A lysine on a strand of the target, an L,D-TPase catalytic domain-containing protein, sits among acidic side chains from the light chain of an antibody Fv. Nearby, a target tryptophan touches both antibody chains.

Target sequence: MRWLIALLCISVVSLSHASTAPTLRGKPVDKVLVVKSERKLHLMGRGEVLKSYRISLGKEPTGAKVREGDLRTPEGFYWIDWRKTSDKYNLSMHISYPNARDAANARKKGVSAGGMIMIHGTPLDDEYPEWFFSTLDWTEGCIAMRNADMREVWSLVQDGTLIEIRP

Starting Fv: VH: EVQLVQSGAEVKKPGESLKISCKGSGYTFTLYWIGWVRQMPGKGLEWMGIISTDSSFTRYSPSFQGQVTISADKSITTAYLQWSSLKASDTAMYYCARLNSGGDMLAFDLWGQGTLVTVSS VL: DIVMTQTPLSSPVTLGQPASISCRSSQSLEDPMGDNELSWLQQRPGQPPRLLIYEASKRASGVPDRFSGSGAGTDFTLKISRVEAEDVGVYYCMQSVEVPWTFGGGTKVEIK

All structures and binding outcomes here are computed, and none has been tested by experiment. Numbering is sequential along each chain. Antibody residues are marked heavy or light, and unmarked ones, such as that Lys84 and Trp82, are the target's. Each variant is made from and compared with the template, the best design so far.

Problem: Assume heavy R59H and light E55Q are introduced. Is binding predicted to drop?

Solution: Yes, it is predicted to drop sharply. Heavy Arg59 forms a salt bridge with Asp81 that a mostly neutral histidine is unlikely to replace, while light Glu55 has no consistent contact in this template. The variant cannot be placed reliably, so the explanation is tentative.

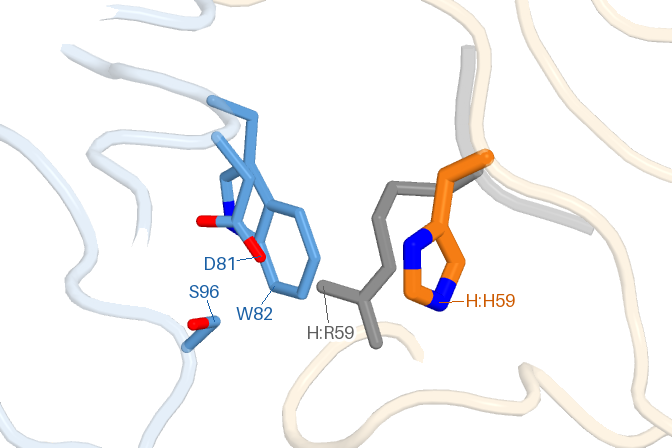
Heavy R59H is laid onto the template's pose near Asp81, Trp82 and Ser96, with the old side chain gray, the new one orange and target residues blue. The close-ups each come from a single predicted structure, whose polar contacts are dashed; some don't hold up in repeat predictions, and the text doesn't count them.

Problem: Heavy S55T with light G34E would impair recognition of the target. True?

Solution: Not true; predicted recognition improves greatly. Heavy Thr55 keeps the serine's hydrogen bond to the Asp159 backbone and adds packing against Gln158. Light Glu34 forms a salt bridge with Lys88, where glycine had no partner. Either may help, and this variant becomes the template.

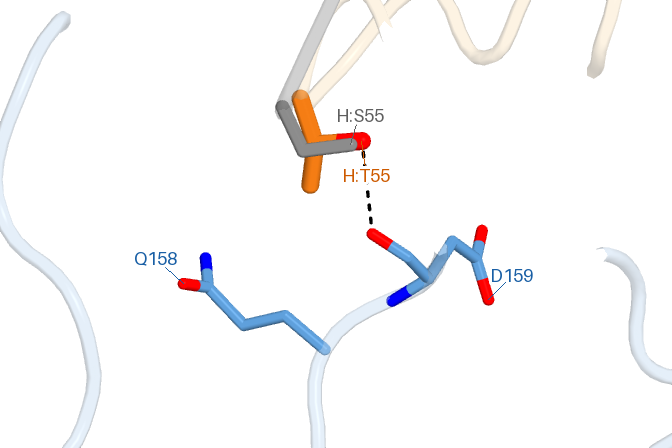
Heavy S55T is shown with Gln158 and Asp159.

Problem: Is binding better after light E37W and light K58Y, or not?

Solution: Not; it is predicted to be far worse. Light Glu37 pairs with Lys84, whereas light Lys58 only grazes Asp87. No dependable model of the complex emerges, but a bulky, uncharged ring plausibly suits Lys84 poorly.

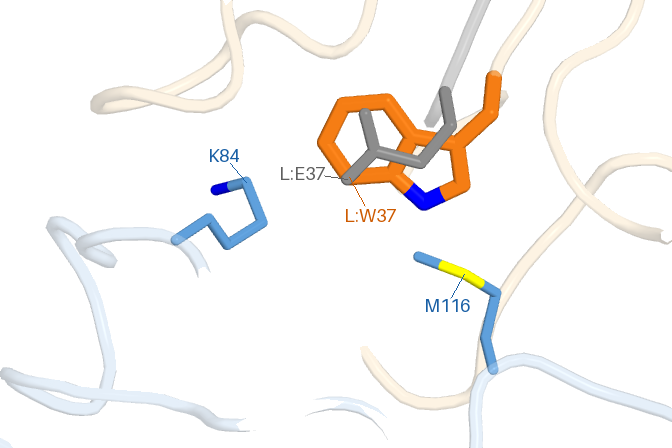
Light E37W is shown with Lys84 and Met116.

Problem: Assume heavy W33K and light E30L are introduced. Is binding predicted to drop?

Solution: No, it is predicted to rise. Heavy Trp33 lies against Asp81, Trp82 and Asp159, hydrogen-bonding to the last. Lysine keeps the Trp82 contact, bonds to the Asp81 backbone and forms a salt bridge with Asp159, so its charge seems to suit this acidic patch. Light Leu30 merely brushes Met116, and light Glu34 shifts from Lys88 to Tyr89. Both mutations are carried forward.

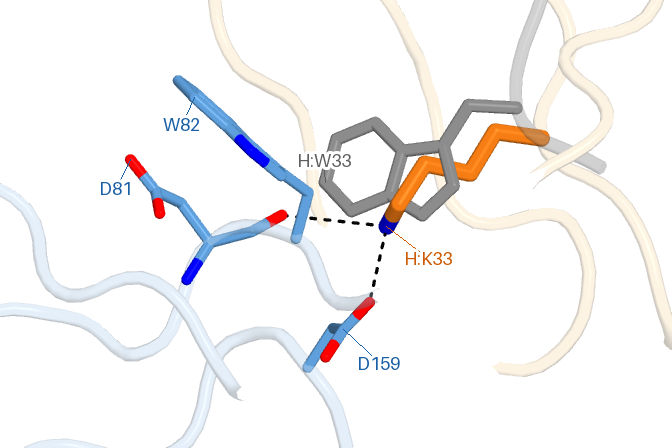
Heavy W33K is shown with Asp81, Trp82 and Asp159.

Problem: Heavy S101G, heavy D104G and light M33L would impair recognition. True?

Solution: Not true; predicted recognition improves. In CDR-H3, heavy Gly101 gives up hydrogen bonds to Arg83 and Thr85, but heavy Gly104 removes a negative charge beside Asp87, perhaps easing repulsion. Light Leu33 occupies the same pocket as methionine, lined by Lys84, Ser86, Tyr89, Ser92, Met118 and His120. The credit cannot be divided, and all three join the template.

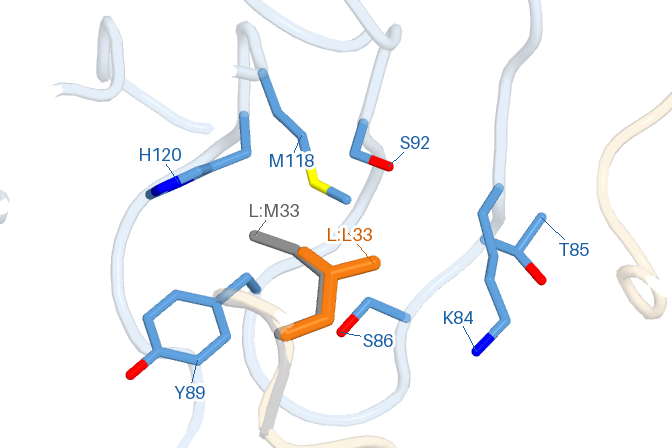
Light M33L is shown with Tyr89, Ser92, Met118 and His120.

Problem: Is binding better after heavy K33W, D54S and N100Q, or not?

Solution: Not; computed binding is much worse. Heavy Trp33 touches Asp81 and Asp159 but lacks lysine's salt bridge and backbone hydrogen bond. That is the likeliest cause, since heavy positions 54 and 100 make little or no contact before or after.

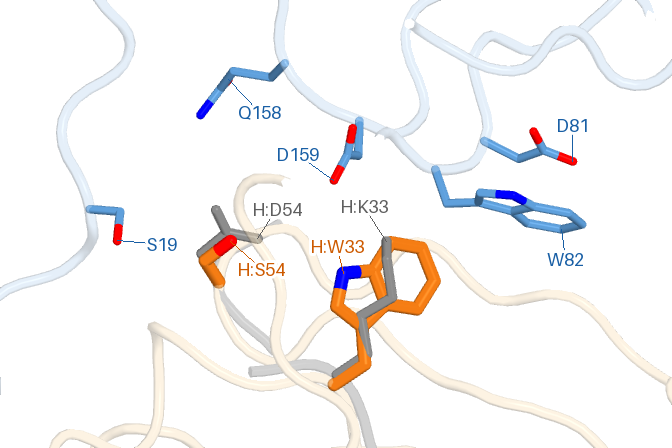
Heavy K33W and D54S are shown with Asp81, Trp82, Gln158 and Asp159.

Problem: Assume heavy K33R and light P32N are introduced. Is binding predicted to drop?

Solution: Yes, it is predicted to drop. Heavy Arg33 keeps the Asp159 salt bridge but brings its charge close to Arg83. Light Asn32 trades proline's packing against Met116 and Met118 for a hydrogen bond to the Met116 backbone. Repulsion and lost packing may outweigh new contacts from heavy Ile50 and heavy Ser52.

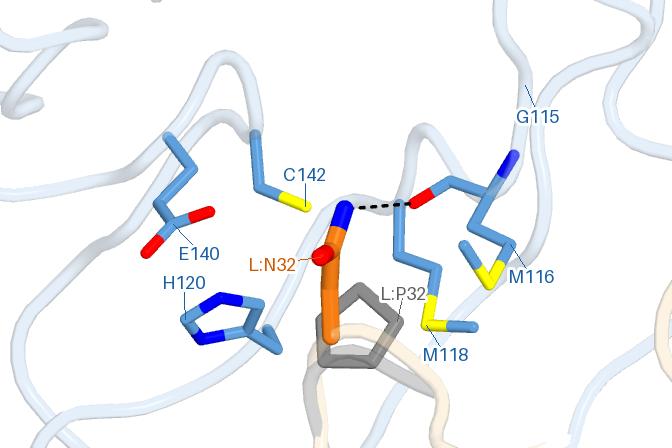
Light P32N is shown with Met116, Met118 and Cys142.

Problem: Heavy G103R with light D35K would impair recognition. True?

Solution: True; predicted recognition is severely impaired. Heavy Gly103 hydrogen-bonds to Thr85 through its backbone, and arginine loses that hold. Light Lys35 replaces a salt bridge to Lys84 with a probably unwelcome positive charge. Light Glu34 also lets go of Tyr89.

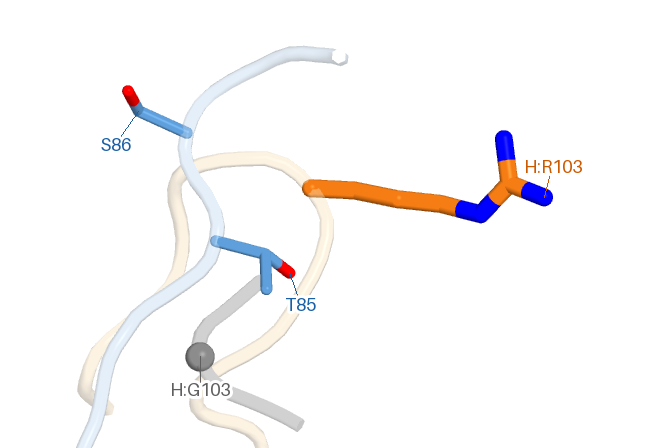
Heavy G103R is shown with Thr85 and Ser86, the template laid onto the variant's pose.

Problem: Is binding better after light L33M and light E34G, or not?

Solution: Not; it is predicted to be worse. Light Met33 retains most of the pocket contacts, losing Lys84 and adding a hydrogen bond to Ser86. In this template light Glu34 both pairs with Lys88 and hydrogen-bonds to Tyr89. Glycine does neither, which may explain the decline.

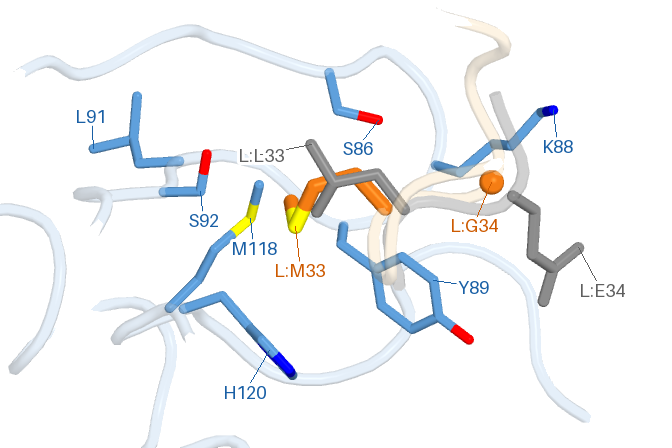
Light L33M and E34G are shown with Ser86, Lys88, Tyr89 and Met118.

Problem: Assume heavy K33W, light L33D and light V99P are introduced. Is binding predicted to drop?

Solution: Yes, a steep drop is predicted. Heavy Trp33 again forfeits the Asp159 salt bridge. Light Asp33 gains polar bonds to Lys84 and Ser92 but loses Met118 and His120, suggesting that a short, charged side chain fills the pocket poorly. Light Pro99 rests against Trp82 as valine does.

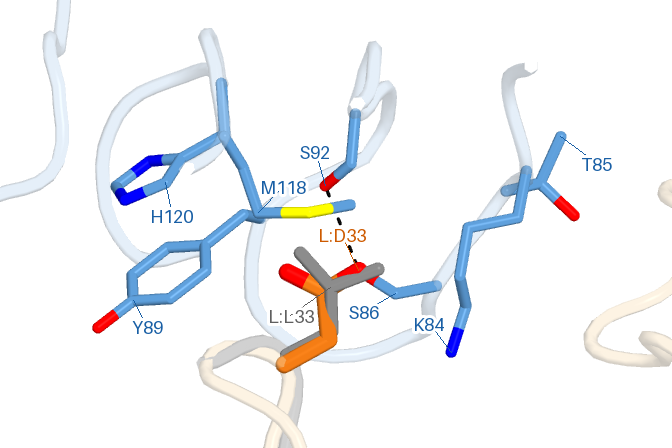
Light L33D is shown with Lys84, Ser92, Met118 and His120.

Problem: Light L33D, E34G and W101Y would impair recognition. True?

Solution: True; modelled recognition is far poorer. The mutations remove the pocket's leucine, the glutamate serving Lys88 and Tyr89, and the tryptophan against Trp82. Any of these could matter, but the variant's placement is too uncertain to show new contacts.

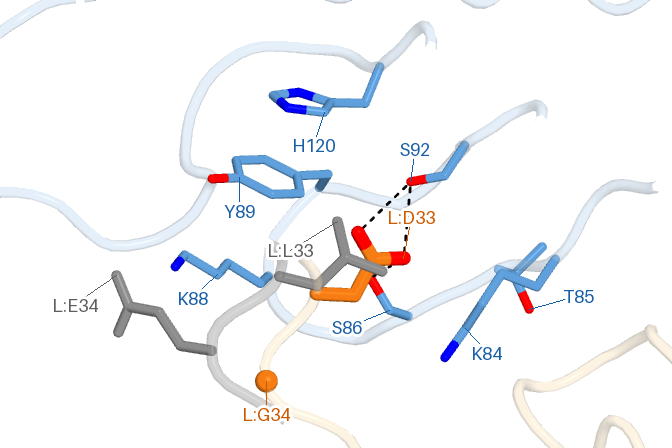
Light L33D and E34G are shown with Lys84, Lys88, Tyr89 and Ser92.

Problem: Is binding better after heavy G102R and light D35E, or not?

Solution: Not better; predicted binding is about unchanged. Heavy position 102 only skims Arg83, Thr85 and Trp154 with either residue. Light Glu35 loses the aspartate's salt bridge to Lys84, so that bridge appears dispensable, perhaps because other acids remain nearby. The template stays as it is.

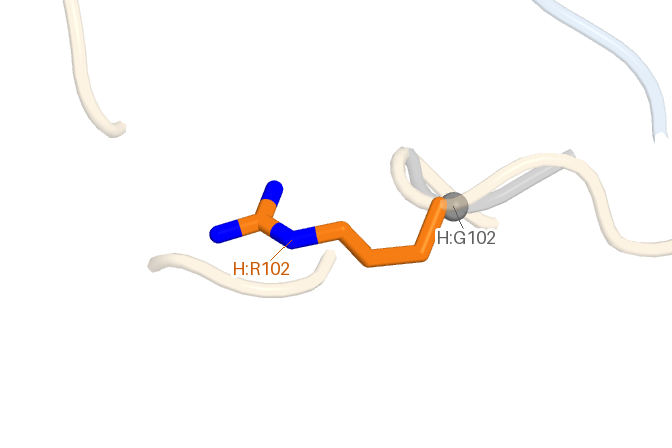
Heavy G102R is shown with no target residue close enough to draw.

Problem: Assume heavy L106W and light D31W are introduced. Is binding predicted to drop?

Solution: Yes, it is predicted to fall a long way. Heavy Trp106 keeps leucine's contacts with Trp82 and Lys84. Light Trp31 now touches both as well, besides the aspartate's partner Met118, while light Leu33 loses Met118 and His120. The large rings may crowd the site and displace that leucine.

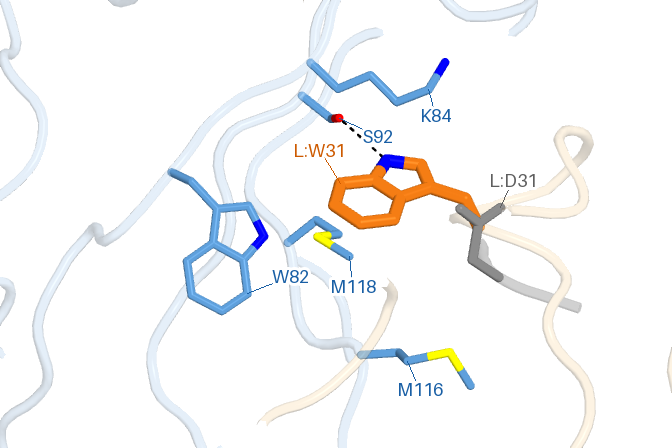
Light D31W is shown with Trp82, Lys84 and Met118.

Problem: Light L33M with light V99P would impair recognition. True?

Solution: True; recognition is predicted to weaken. Light Met33 lacks leucine's contact with Lys84, and light Glu55 loses the salt bridge it makes to that lysine in this template. Light Pro99 still meets Trp82. A looser hold on Lys84 may be responsible, though proline could also alter its loop.

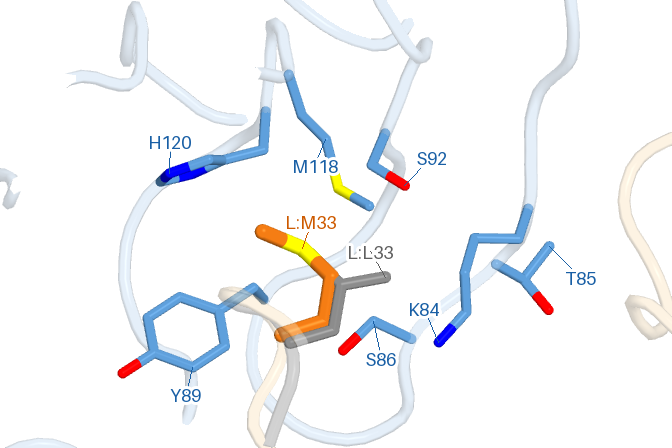
Light L33M is shown with Lys84, Tyr89, Met118 and His120.

Problem: Is binding better after heavy G101T, heavy L106A and light L33M, or not?

Solution: Not; it is predicted to be far worse. Heavy Thr101 adds packing against Arg83 and Lys84, but heavy Ala106 no longer reaches Trp82, and light Met33 again misses Lys84. Lost nonpolar packing is a plausible cause, though no mutation is tested alone.

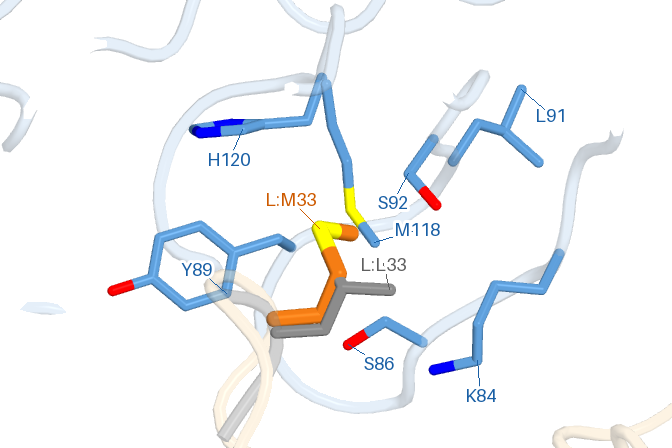
Light L33M is shown with Lys84, Tyr89, Leu91 and Met118.

The best design overall carries heavy W33K, S55T, S101G and D104G with light E30L, M33L and G34E. It is predicted to bind far better than the start, and its interface is modelled with confidence.

Final Fv: VH: EVQLVQSGAEVKKPGESLKISCKGSGYTFTLYKIGWVRQMPGKGLEWMGIISTDTSFTRYSPSFQGQVTISADKSITTAYLQWSSLKASDTAMYYCARLNGGGGMLAFDLWGQGTLVTVSS VL: DIVMTQTPLSSPVTLGQPASISCRSSQSLLDPLEDNELSWLQQRPGQPPRLLIYEASKRASGVPDRFSGSGAGTDFTLKISRVEAEDVGVYYCMQSVEVPWTFGGGTKVEIK

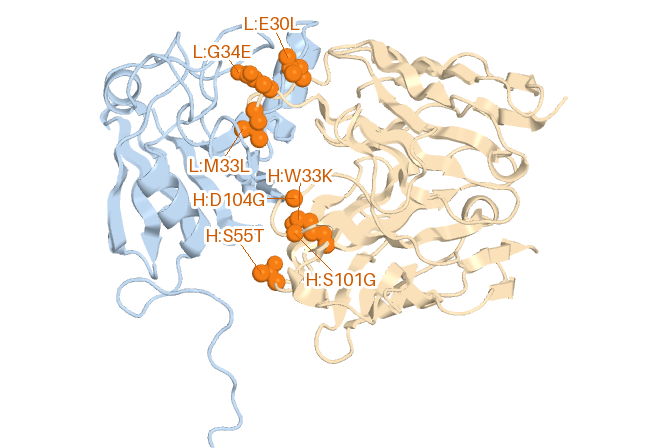
The whole final complex shows the target in pale blue, the binder in pale orange and side chains that differ from the start as orange spheres.

Because the mutations come in groups, the preferences of single positions remain inferences. On the heavy chain, the predictions favor positive charge facing Asp81 and Asp159, supplied by heavy Lys33 and heavy Arg59, with aromatic heavy Phe57 and small heavy Thr55 packed alongside. They favor a glycine-rich CDR-H3, where heavy Gly103 offers its backbone to Thr85, and nonpolar cover for Trp82 from heavy Leu106, light Val99 and light Trp101.

On the light chain, they favor light Pro32 against Met116 and Met118, light Leu33 in the adjoining pocket, and light Glu34 beside Lys88 and Tyr89. Lys84 is best met by acids such as light Glu37 and light Glu55. The predictions argue against like charges near Arg83, Lys84 or Asp87, large rings crowding Lys84, an acid in the leucine's pocket, and side chains too short to reach Trp82.